A nanobody against a NIPSNAP domain-containing protein from Flavobacteriales

The target is a NIPSNAP domain-containing protein from Flavobacteriales; the sequence shown may be one domain of it.

Target sequence: MKKLYLQIVLAFISFSLNAQIYTEVEEVTLKEGTESDYEAFESFWGVVKEKMISDGYQDGWFIWKVDPTSFDGNPWADYLIVNVYKDKSQMESMNNKPQSWWVDYMKKAHKGKTKRSVIKKYTNETINNKYREKSVTYTNQRISDLSGGGNPSKGLVGYYHGIEQLNDDYIDFELKFFRELHKGRKLWWEVNKISDRSDNAYKPVTHMIFEINDENAPSLESNFTNEMMIKYGQTTRKIHGTLKTTLVNWRWQ

Starting nanobody, numbered, like the target, sequentially along the chain: EVQLVESGGGLVQPGGSLRLSCAASGRISSVVLMGWYRQAPGKGRELVAGIFRRGSFTGYADSVKGRFTISRDNAKNTLYLQMNSLRPEDTAVYYCAFIELRGLRSGGIYPKYWGQGTLVTVSS

The predicted pose of the binder on its target:
Amino acid sequence: MKKLYLQIVLAFISFSLNAQIYTEVEEVTLKEGTESDYEAFESFWGVVKEKMISDGYQDGWFIWKVDPTSFDGNPWADYLIVNVYKDKSQMESMNNKPQSWWVDYMKKAHKGKTKRSVIKKYTNETINNKYREKSVTYTNQRISDLSGGGNPSKGLVGYYHGIEQLNDDYIDFELKFFRELHKGRKLWWEVNKISDRSDNAYKPVTHMIFEINDENAPSLESNFTNEMMIKYGQTTRKIHGTLKTTLVNWRWQ
Amino acid sequence: EVQLVESGGGLVQPGGSLRLSCAASGRISSVVLMGWYRQAPGKGRELVAGIFRRGSFTGYADSVKGRFTISRDNAKNTLYLQMNSLRPEDTAVYYCAFIELRGLRSGGIYPKYWGQGTLVTVSS
């Protein structure tokens, strides 16, 4: 028993060290008049995504509603859809699925759970793009993350930042200085390098940060060295914009 | 390995000036911040001026702002501290220190490399 547990732990450690998380983030702008129906449509997809995660096609799916006060009242999206993959291979395995595969898969995922007429309705709405006026996508490679513990819950507030790296110190400051400051102060924090994007995507950003603050976090202790490091670290990158979001639906493992 | 050697300390009258130098040898590619610290009798070491290796971003403690100027010569790997309008309370051992980011996981910012120090005495 003890020897078996040690071998299992070593196997997980080795696998984890070789894995590189990938995410696909979709910035969605809704068609006028579809706002009240959209979250129900995404709930239909939640059942599909639950099966996809169980079948090993992806590791997570998160729907974030953008607060309309974001970016001085002019946010560039209504929702963020985040798909999480354990590695690049898992992400790429989905690229070759034809529409007929998806139609069949949606039906299979809902079988025994959802009326046939409702399955037909939401399948048609997917195929015909009832909801999306605009869709912008980014492929992200996770560089680092930090968990303060806990699980996703409805209404969690997250902040999505578009980042431009300005000099070669940026990543060292994110990983070795700012990440240390976040310990005990964030429920979640991640930094991603943008590895690909749709043709209509905003071009100047190089990285994405997503974070969930701990409302009970203590204030940072002030000293001259930390203040200098923070001020300089902020000059290593530019924040092009921030969306305040709330979590409305998810599936994960 | 980085080695730091300070020079330029001495005895000076109030209102006078001194220029400290810090010669560095070795590879500094992992150094992010180069600083002058001082330690007065019975006190801890405090950062008085810093300059980042990349760019010209500088910072000064309030007690020396406007009187001290930090600069560097990258070709010579030398850090300077010009101290003007010196006061008796500036009397201290001055240390050159270089900071790498790798030591930050322990929750503090501690210079990895220190010189041996140079004494500055401001007295009438």

Nothing here was measured in a laboratory: the structures are modelled, and each verdict on a mutant rests on how favorably a structure prediction model rates its interface.

1. The first mutant carries Gly55Ser, in CDR2 of the binder. It is predicted to bind better than the starting design and becomes the best design so far. Gly55 has no steady contact with the target, whereas Ser55 packs against the target's Tyr232. Nearby, the binder's Arg54 stops packing against Asp168 of the target. A likely reason for the gain is that serine supplies a small side chain where glycine has none, adding contact with the tyrosine.

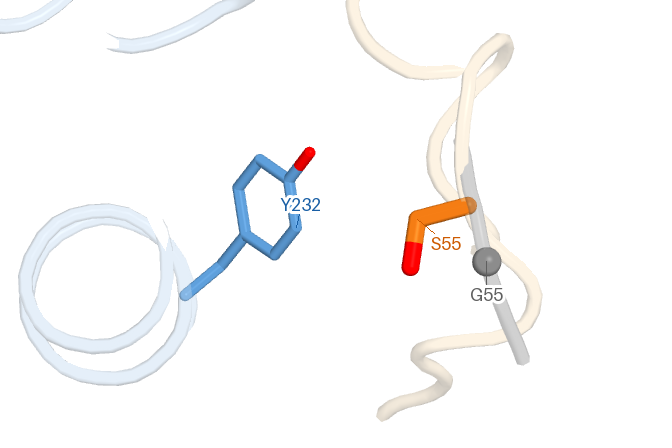
Gly55Ser in the binder, with the new side chain in orange, the old residue in gray and the target's Tyr232 in blue. These views use one predicted model apiece and draw its polar contacts as dashes; the text goes by what most predictions agree on, which may be fewer bonds.

2. The next mutant combines Phe57Tyr in CDR2 with Arg102Ala in CDR3. The pair is predicted to bind better, and both mutations are carried forward. Phe57 packs against Lys231, Tyr232 and Thr235 of the target; Tyr57 keeps the first two and loses Thr235. Arg102 only grazes the target's Lys176, and Ala102 has no steady contact. Elsewhere, the binder's Leu33 now packs against Met229 and its Ile109 against Asn226. Removing a positive charge close to Lys176 may ease repulsion, but the two mutations are not tested apart, so neither can claim the gain.

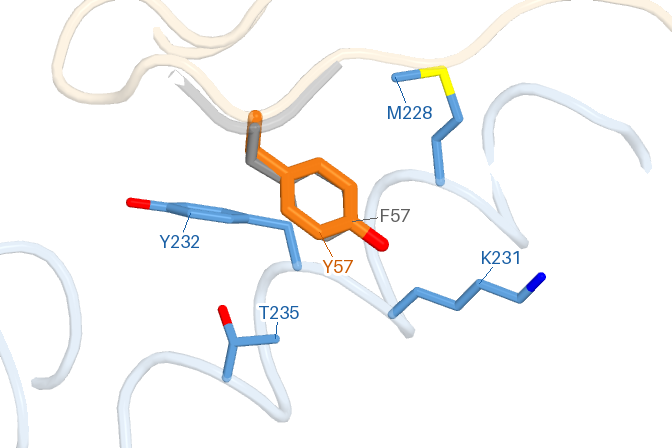
Phe57Tyr in the binder, beside the target's Met228, Lys231, Tyr232 and Thr235.

3. Ile109Leu, in CDR3, is tried alone on the best design so far. This mutant is predicted to bind worse, so Ile109 stays. Ile109 packs against Phe177, Thr225, Asn226 and Met229 of the target, while Leu109 keeps only Thr225 and Met229. The two side chains are equally greasy and have the same number of atoms, so the difference probably lies in shape: in this loop, leucine does not fill the space that isoleucine fills.

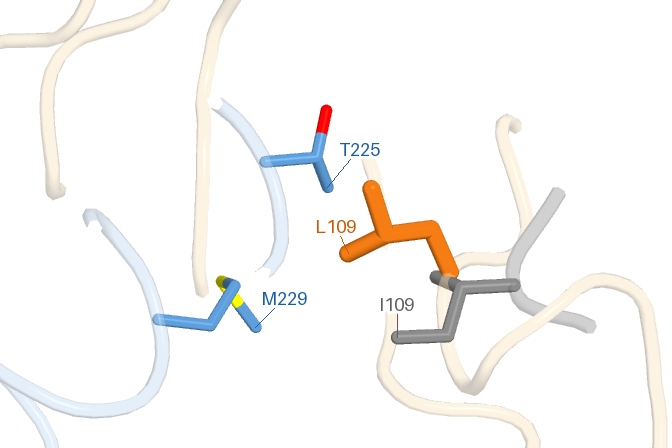
Ile109Leu in the binder, near the target's Thr225 and Met229.

4. Here Thr58Lys, in CDR2, joins Ile109Leu. The double mutant is expected to bind less well than the best design so far, which is unchanged. Thr58 brushes Met228 of the target, and Lys58 makes no steady contact. Leu109 again loses Phe177 and Asn226. The binder's Leu33 also gives up Met229, Leu47 gives up Thr225 and Phe52 gives up Phe173, while Arg54 regains packing against Asp168. Since Ile109Leu is already unfavorable alone, what Lys58 adds to the loss cannot be told.

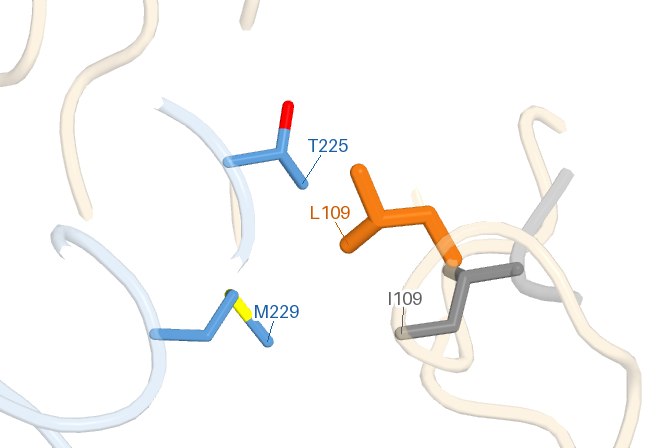
Ile109Leu in the mutant that also carries Thr58Lys, near the target's Thr225 and Met229.

5. Pro111Tyr changes a CDR3 residue that has no steady contact with the target. Predicted binding is about the same, and the mutation is not kept. Tyr111 does not touch the target steadily either, yet its neighbors rearrange. The binder's Ile109 gains Glu180 but loses Thr225 and Asn226; Tyr110 gains Phe177 and Thr225; Leu104 loses Phe177. These gains and losses may roughly cancel, which would fit the unchanged prediction.

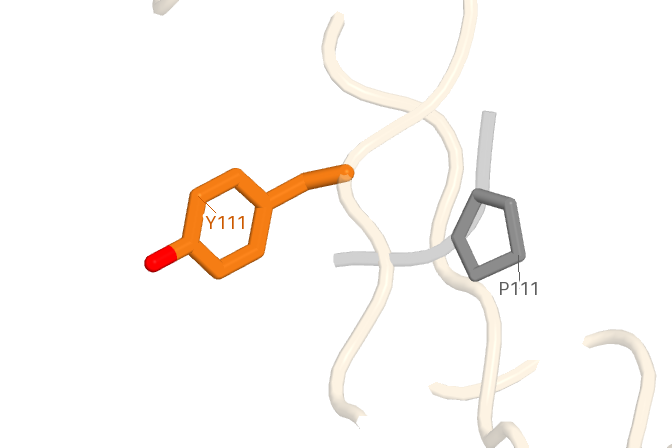
Pro111Tyr in the binder, with no target residue close enough to be drawn.

6. Two CDR2 mutations come together: Tyr57Trp and Gly59Val. The mutant is predicted to bind worse, and the best design so far stands. Trp57 packs against Lys231 and Tyr232 of the target, just as Tyr57 does. Val59 packs against Met228, where Gly59 only skims Phe224 and Met228. So the mutated positions themselves lose little, and the visible losses lie elsewhere: the binder's Leu33 leaves Met229, Leu47 leaves Thr225 and Phe52 leaves Phe173. The added bulk may disturb how the rest of the binder settles, though which mutation is responsible is unknown.

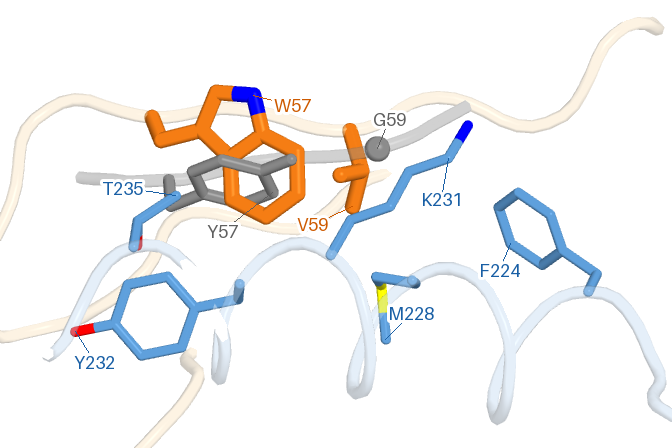
Tyr57Trp and Gly59Val in the binder, with the target's Phe224, Met228, Lys231, Tyr232 and Thr235.

7. Arg105Tyr swaps a charged CDR3 side chain for an aromatic one. It makes no real difference to predicted binding, and Arg105 is retained. In the best design so far, Arg105 comes only marginally near Glu180 of the target, despite their opposite charges, and Tyr105 has no steady contact. With so little contact to begin with, there is probably little to lose.

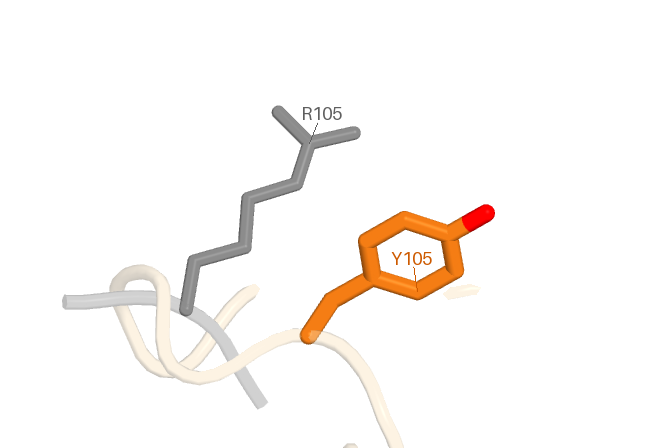
Arg105Tyr in the binder, with no target residue close enough to be drawn.

8. Ile109Leu returns, now with its CDR3 neighbor changed as well, Tyr110Ile. Predicted binding is worse, and neither mutation is kept. Leu109 holds Thr225 and Met229 of the target but loses Phe177 and Asn226, the same pattern as when it is tried alone. Position 110 has no steady contact with the target before or after. The loss at position 109 may be enough to explain the result, but the contacts do not show whether Ile110 matters.

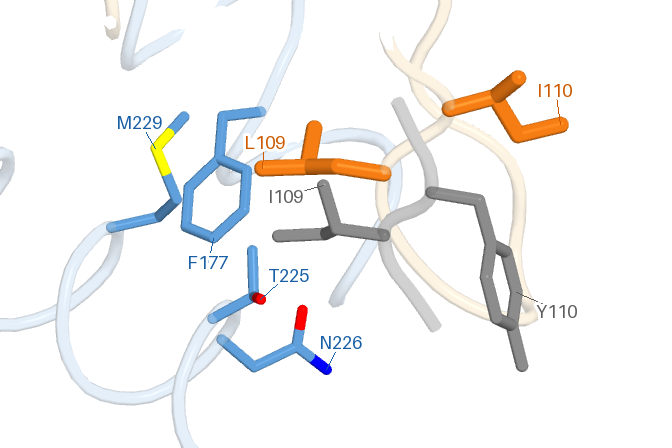
Ile109Leu and Tyr110Ile in the binder, with the target's Phe177, Thr225, Asn226 and Met229.

9. Three CDR2 mutations are made at once: Phe52Tyr, Arg54Met and Gly59Asn. The mutant is predicted to bind far worse. Beforehand, Phe52 packs against Phe173, Met228, Met229 and Tyr232 of the target, Arg54 forms salt bridges with Asp168 and Asp169, and Gly59 lightly touches Phe224 and Met228. Afterwards the model cannot place the binder reliably, so no new contacts can be read. Methionine has no charge with which to pair with the two aspartates, a plausible part of the loss, but the three mutations are not separated.

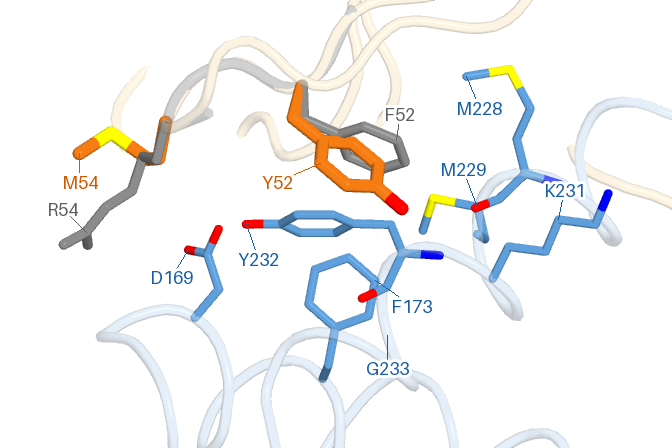
Phe52Tyr and Arg54Met in the binder, laid onto the earlier design's pose beside target residues including Asp169, Phe173, Met228, Met229 and Tyr232.

10. This mutant joins Gly59Arg in CDR2 to Gly108Leu and Ile109Leu in CDR3. It is predicted to bind much worse than the best design so far. Arg59 packs against Phe224 and Met228 of the target but sits close to Lys231, another positive charge. Leu108 gains contact with Glu221 and Ser222. Leu109 loses Phe177 and Asn226 as packing partners, though its backbone hydrogen-bonds to Asn226. The binder's Tyr37 also gains a hydrogen bond to Thr225, and the backbone of Gly107 gains one to Asn226, while Leu47, Arg54 and Ala61 each lose a packing contact. Repulsion between Arg59 and Lys231 may contribute; new contacts evidently do not guarantee a better prediction.

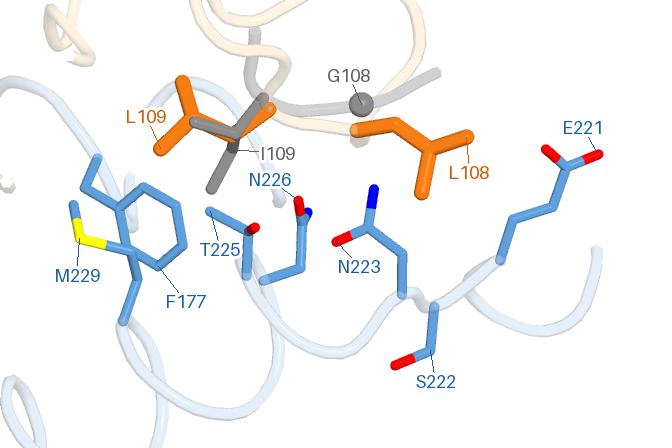
Ile109Leu and Gly108Leu in the binder, with target residues including Phe177, Glu221, Ser222, Thr225, Asn226 and Met229.

11. Leu104Met is paired with Ile109Leu, both in CDR3. The pair is predicted to bind worse, leaving the best design so far in place. Leu104 packs against Phe177 of the target, and Met104 has no steady contact. Leu109 also loses Phe177, along with Asn226, so both mutated residues withdraw from the same aromatic ring. That shared loss of greasy contact probably hurts, but Met104 is not tested without Leu109.

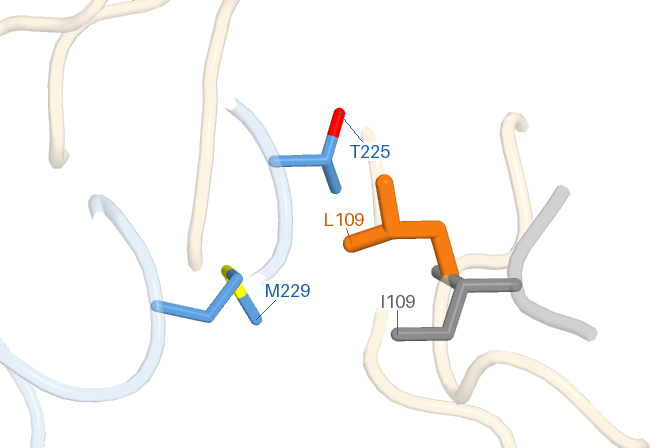
Ile109Leu in the mutant that also carries Leu104Met, near the target's Thr225 and Met229.

12. Arg105Gly removes the side chain at position 105 altogether. Predicted binding stays level, and the mutation is not adopted. The slight touch on the target's Glu180 disappears and nothing replaces it. As with tyrosine here, the likely explanation is that this position contributes little to the interface.

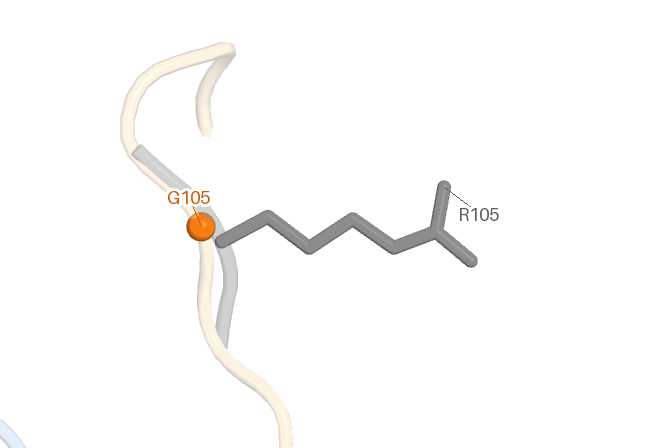
Arg105Gly in the binder, with no target residue close enough to be drawn.

13. Three CDR3 mutations are combined: Ile109Leu, Pro111Tyr and Lys112Ile. This mutant is predicted to bind better, and all three are carried forward. Leu109 now packs against Phe177, Glu180 and Leu181 of the target, instead of Phe177, Thr225, Asn226 and Met229. Tyr111 and Ile112 have no steady contact, but Tyr110 gains Phe177 and Thr225, and Tyr37 gains a hydrogen bond to Thr225. Leu104 loses Phe177. Perhaps the changed loop lets Leu109 reach a greasy patch it otherwise misses. Ile109Leu alone is unfavorable and Pro111Tyr alone is neutral, so the benefit belongs to the combination; Lys112Ile is never tried alone.

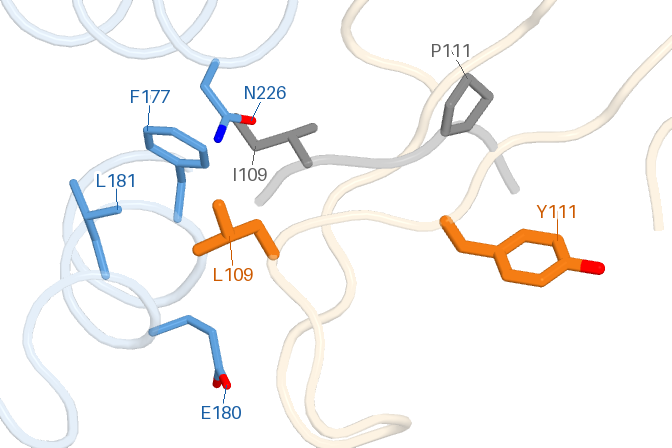
Ile109Leu and Pro111Tyr in the binder, with the target's Phe177, Glu180, Leu181 and Asn226.

14. Ile28Thr in CDR1, Tyr57Ile in CDR2 and Tyr111Pro in CDR3 are made together. The mutant is predicted to bind far worse. Ile57 still packs against Tyr232 of the target and adds Lys231, while positions 28 and 111 lack steady contact before and after. The whole binder, however, shifts on the target. Val32 and Leu33 lose Met229, and Tyr37 loses its hydrogen bond to Thr225; Leu33 gains Met228, and Leu104 gains Phe173 and Met229. The contacts at the mutated positions do not explain so large a drop, and no single mutation can be blamed.

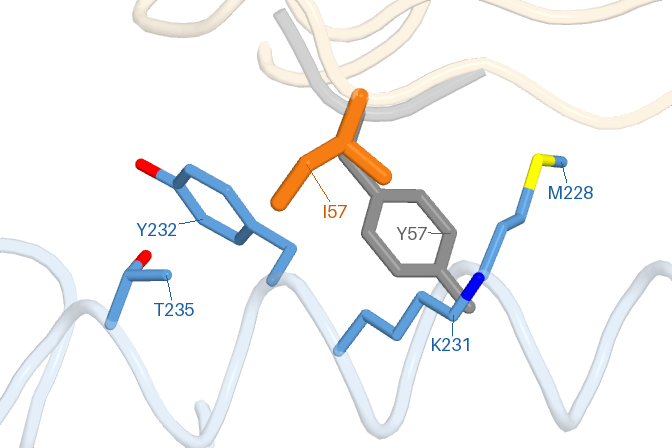
Tyr57Ile in the binder, near the target's Met228, Lys231, Tyr232 and Thr235.

15. Phe52Asn in CDR2 is combined with Tyr110Arg in CDR3. Predicted binding falls heavily, and the best design so far remains. Phe52 packs against Phe173, Met228, Met229 and Tyr232 of the target; Asn52 keeps only Tyr232, to which it also hydrogen-bonds. Arg110 keeps the hydrogen bond to Asn226 and the packing against Met229 but loses Phe177 and Thr225. The binder shifts, and a new salt bridge from Arg53 to Asp169 does not rescue the prediction. Replacing two aromatic side chains with polar ones probably costs greasy contact, though their shares are unknown.

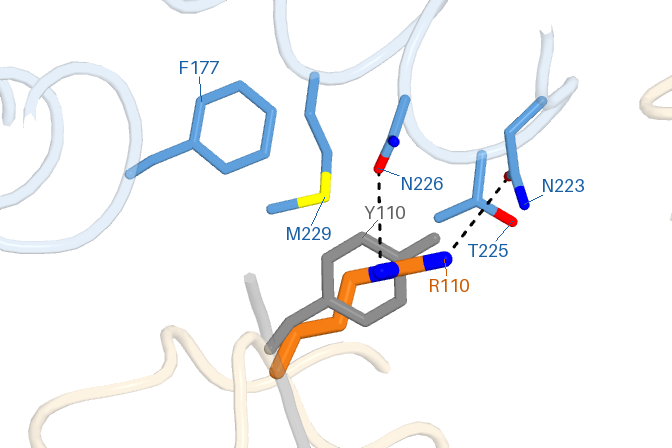
Tyr110Arg in the binder, with the target's Phe177, Asn223, Thr225, Asn226 and Met229.

16. The last mutant changes CDR3 at three places: Leu101His, Gly107Arg and Leu109Ser. It is predicted to bind far worse, and none of the three is kept. Leu101 packs against Asp172, Phe173, Lys176 and Phe177 of the target, Leu109 against Phe177, Glu180 and Leu181, and Gly107 barely meets Glu180. In the mutant the modelled placement is too uncertain for contacts to be read. Exchanging two greasy leucines for more polar residues is a likely cause, but the role of Arg107 cannot be separated.

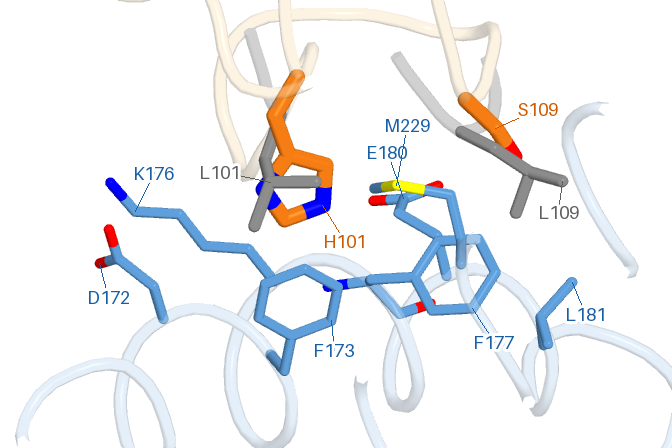
Leu101His and Leu109Ser in the binder, with target residues including Asp172, Phe173, Lys176, Phe177, Glu180 and Leu181.

The best design overall is the mutant of paragraph 13, which also carries Gly55Ser, Phe57Tyr and Arg102Ala. It is predicted to bind far better than the starting design.

Final nanobody: EVQLVESGGGLVQPGGSLRLSCAASGRISSVVLMGWYRQAPGKGRELVAGIFRRSSYTGYADSVKGRFTISRDNAKNTLYLQMNSLRPEDTAVYYCAFIELAGLRSGGLYYIYWGQGTLVTVSS

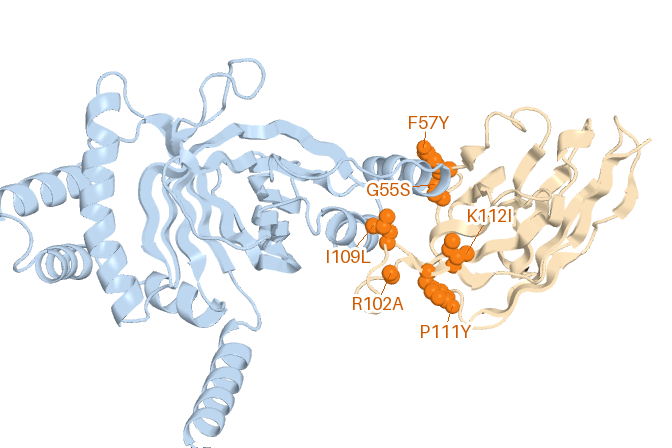
The whole final complex, with the target in pale blue, the binder in pale orange and the side chains that differ from the start as orange spheres.

What the predictions favor is a greasy, partly aromatic binder surface laid against the target's helices, with charge at one edge. In CDR2, Phe52 meets Phe173, Met228, Met229 and Tyr232; both mutants that replace it fare far worse, though always alongside other mutations. Arg54 suits Asp168 and Asp169, and a positive side chain looks worth keeping there. Ser55 is favored over glycine beside Tyr232. Tyr57 belongs to the best design, but its own share is unproven. In CDR3, Leu101 and Leu109 cover the stretch from Asp172 to Leu181, and Tyr110 adds packing and a hydrogen bond to Asn226. Val32, Leu33, Leu47 and Ala61 complete the greasy contact, though none of them is tested by mutation.

Position 109 teaches the most: leucine is unfavorable with Pro111 and Lys112 in place, yet favored together with Tyr111 and Ile112. A side chain should therefore be judged with its loop. Position 105 tolerates arginine, tyrosine or glycine and offers little to gain. The predictions advise against polar replacements at the greasy core and, more tentatively, against enlarging Gly59: valine, asparagine and arginine all appear there only in losing combinations, and arginine also faces Lys231.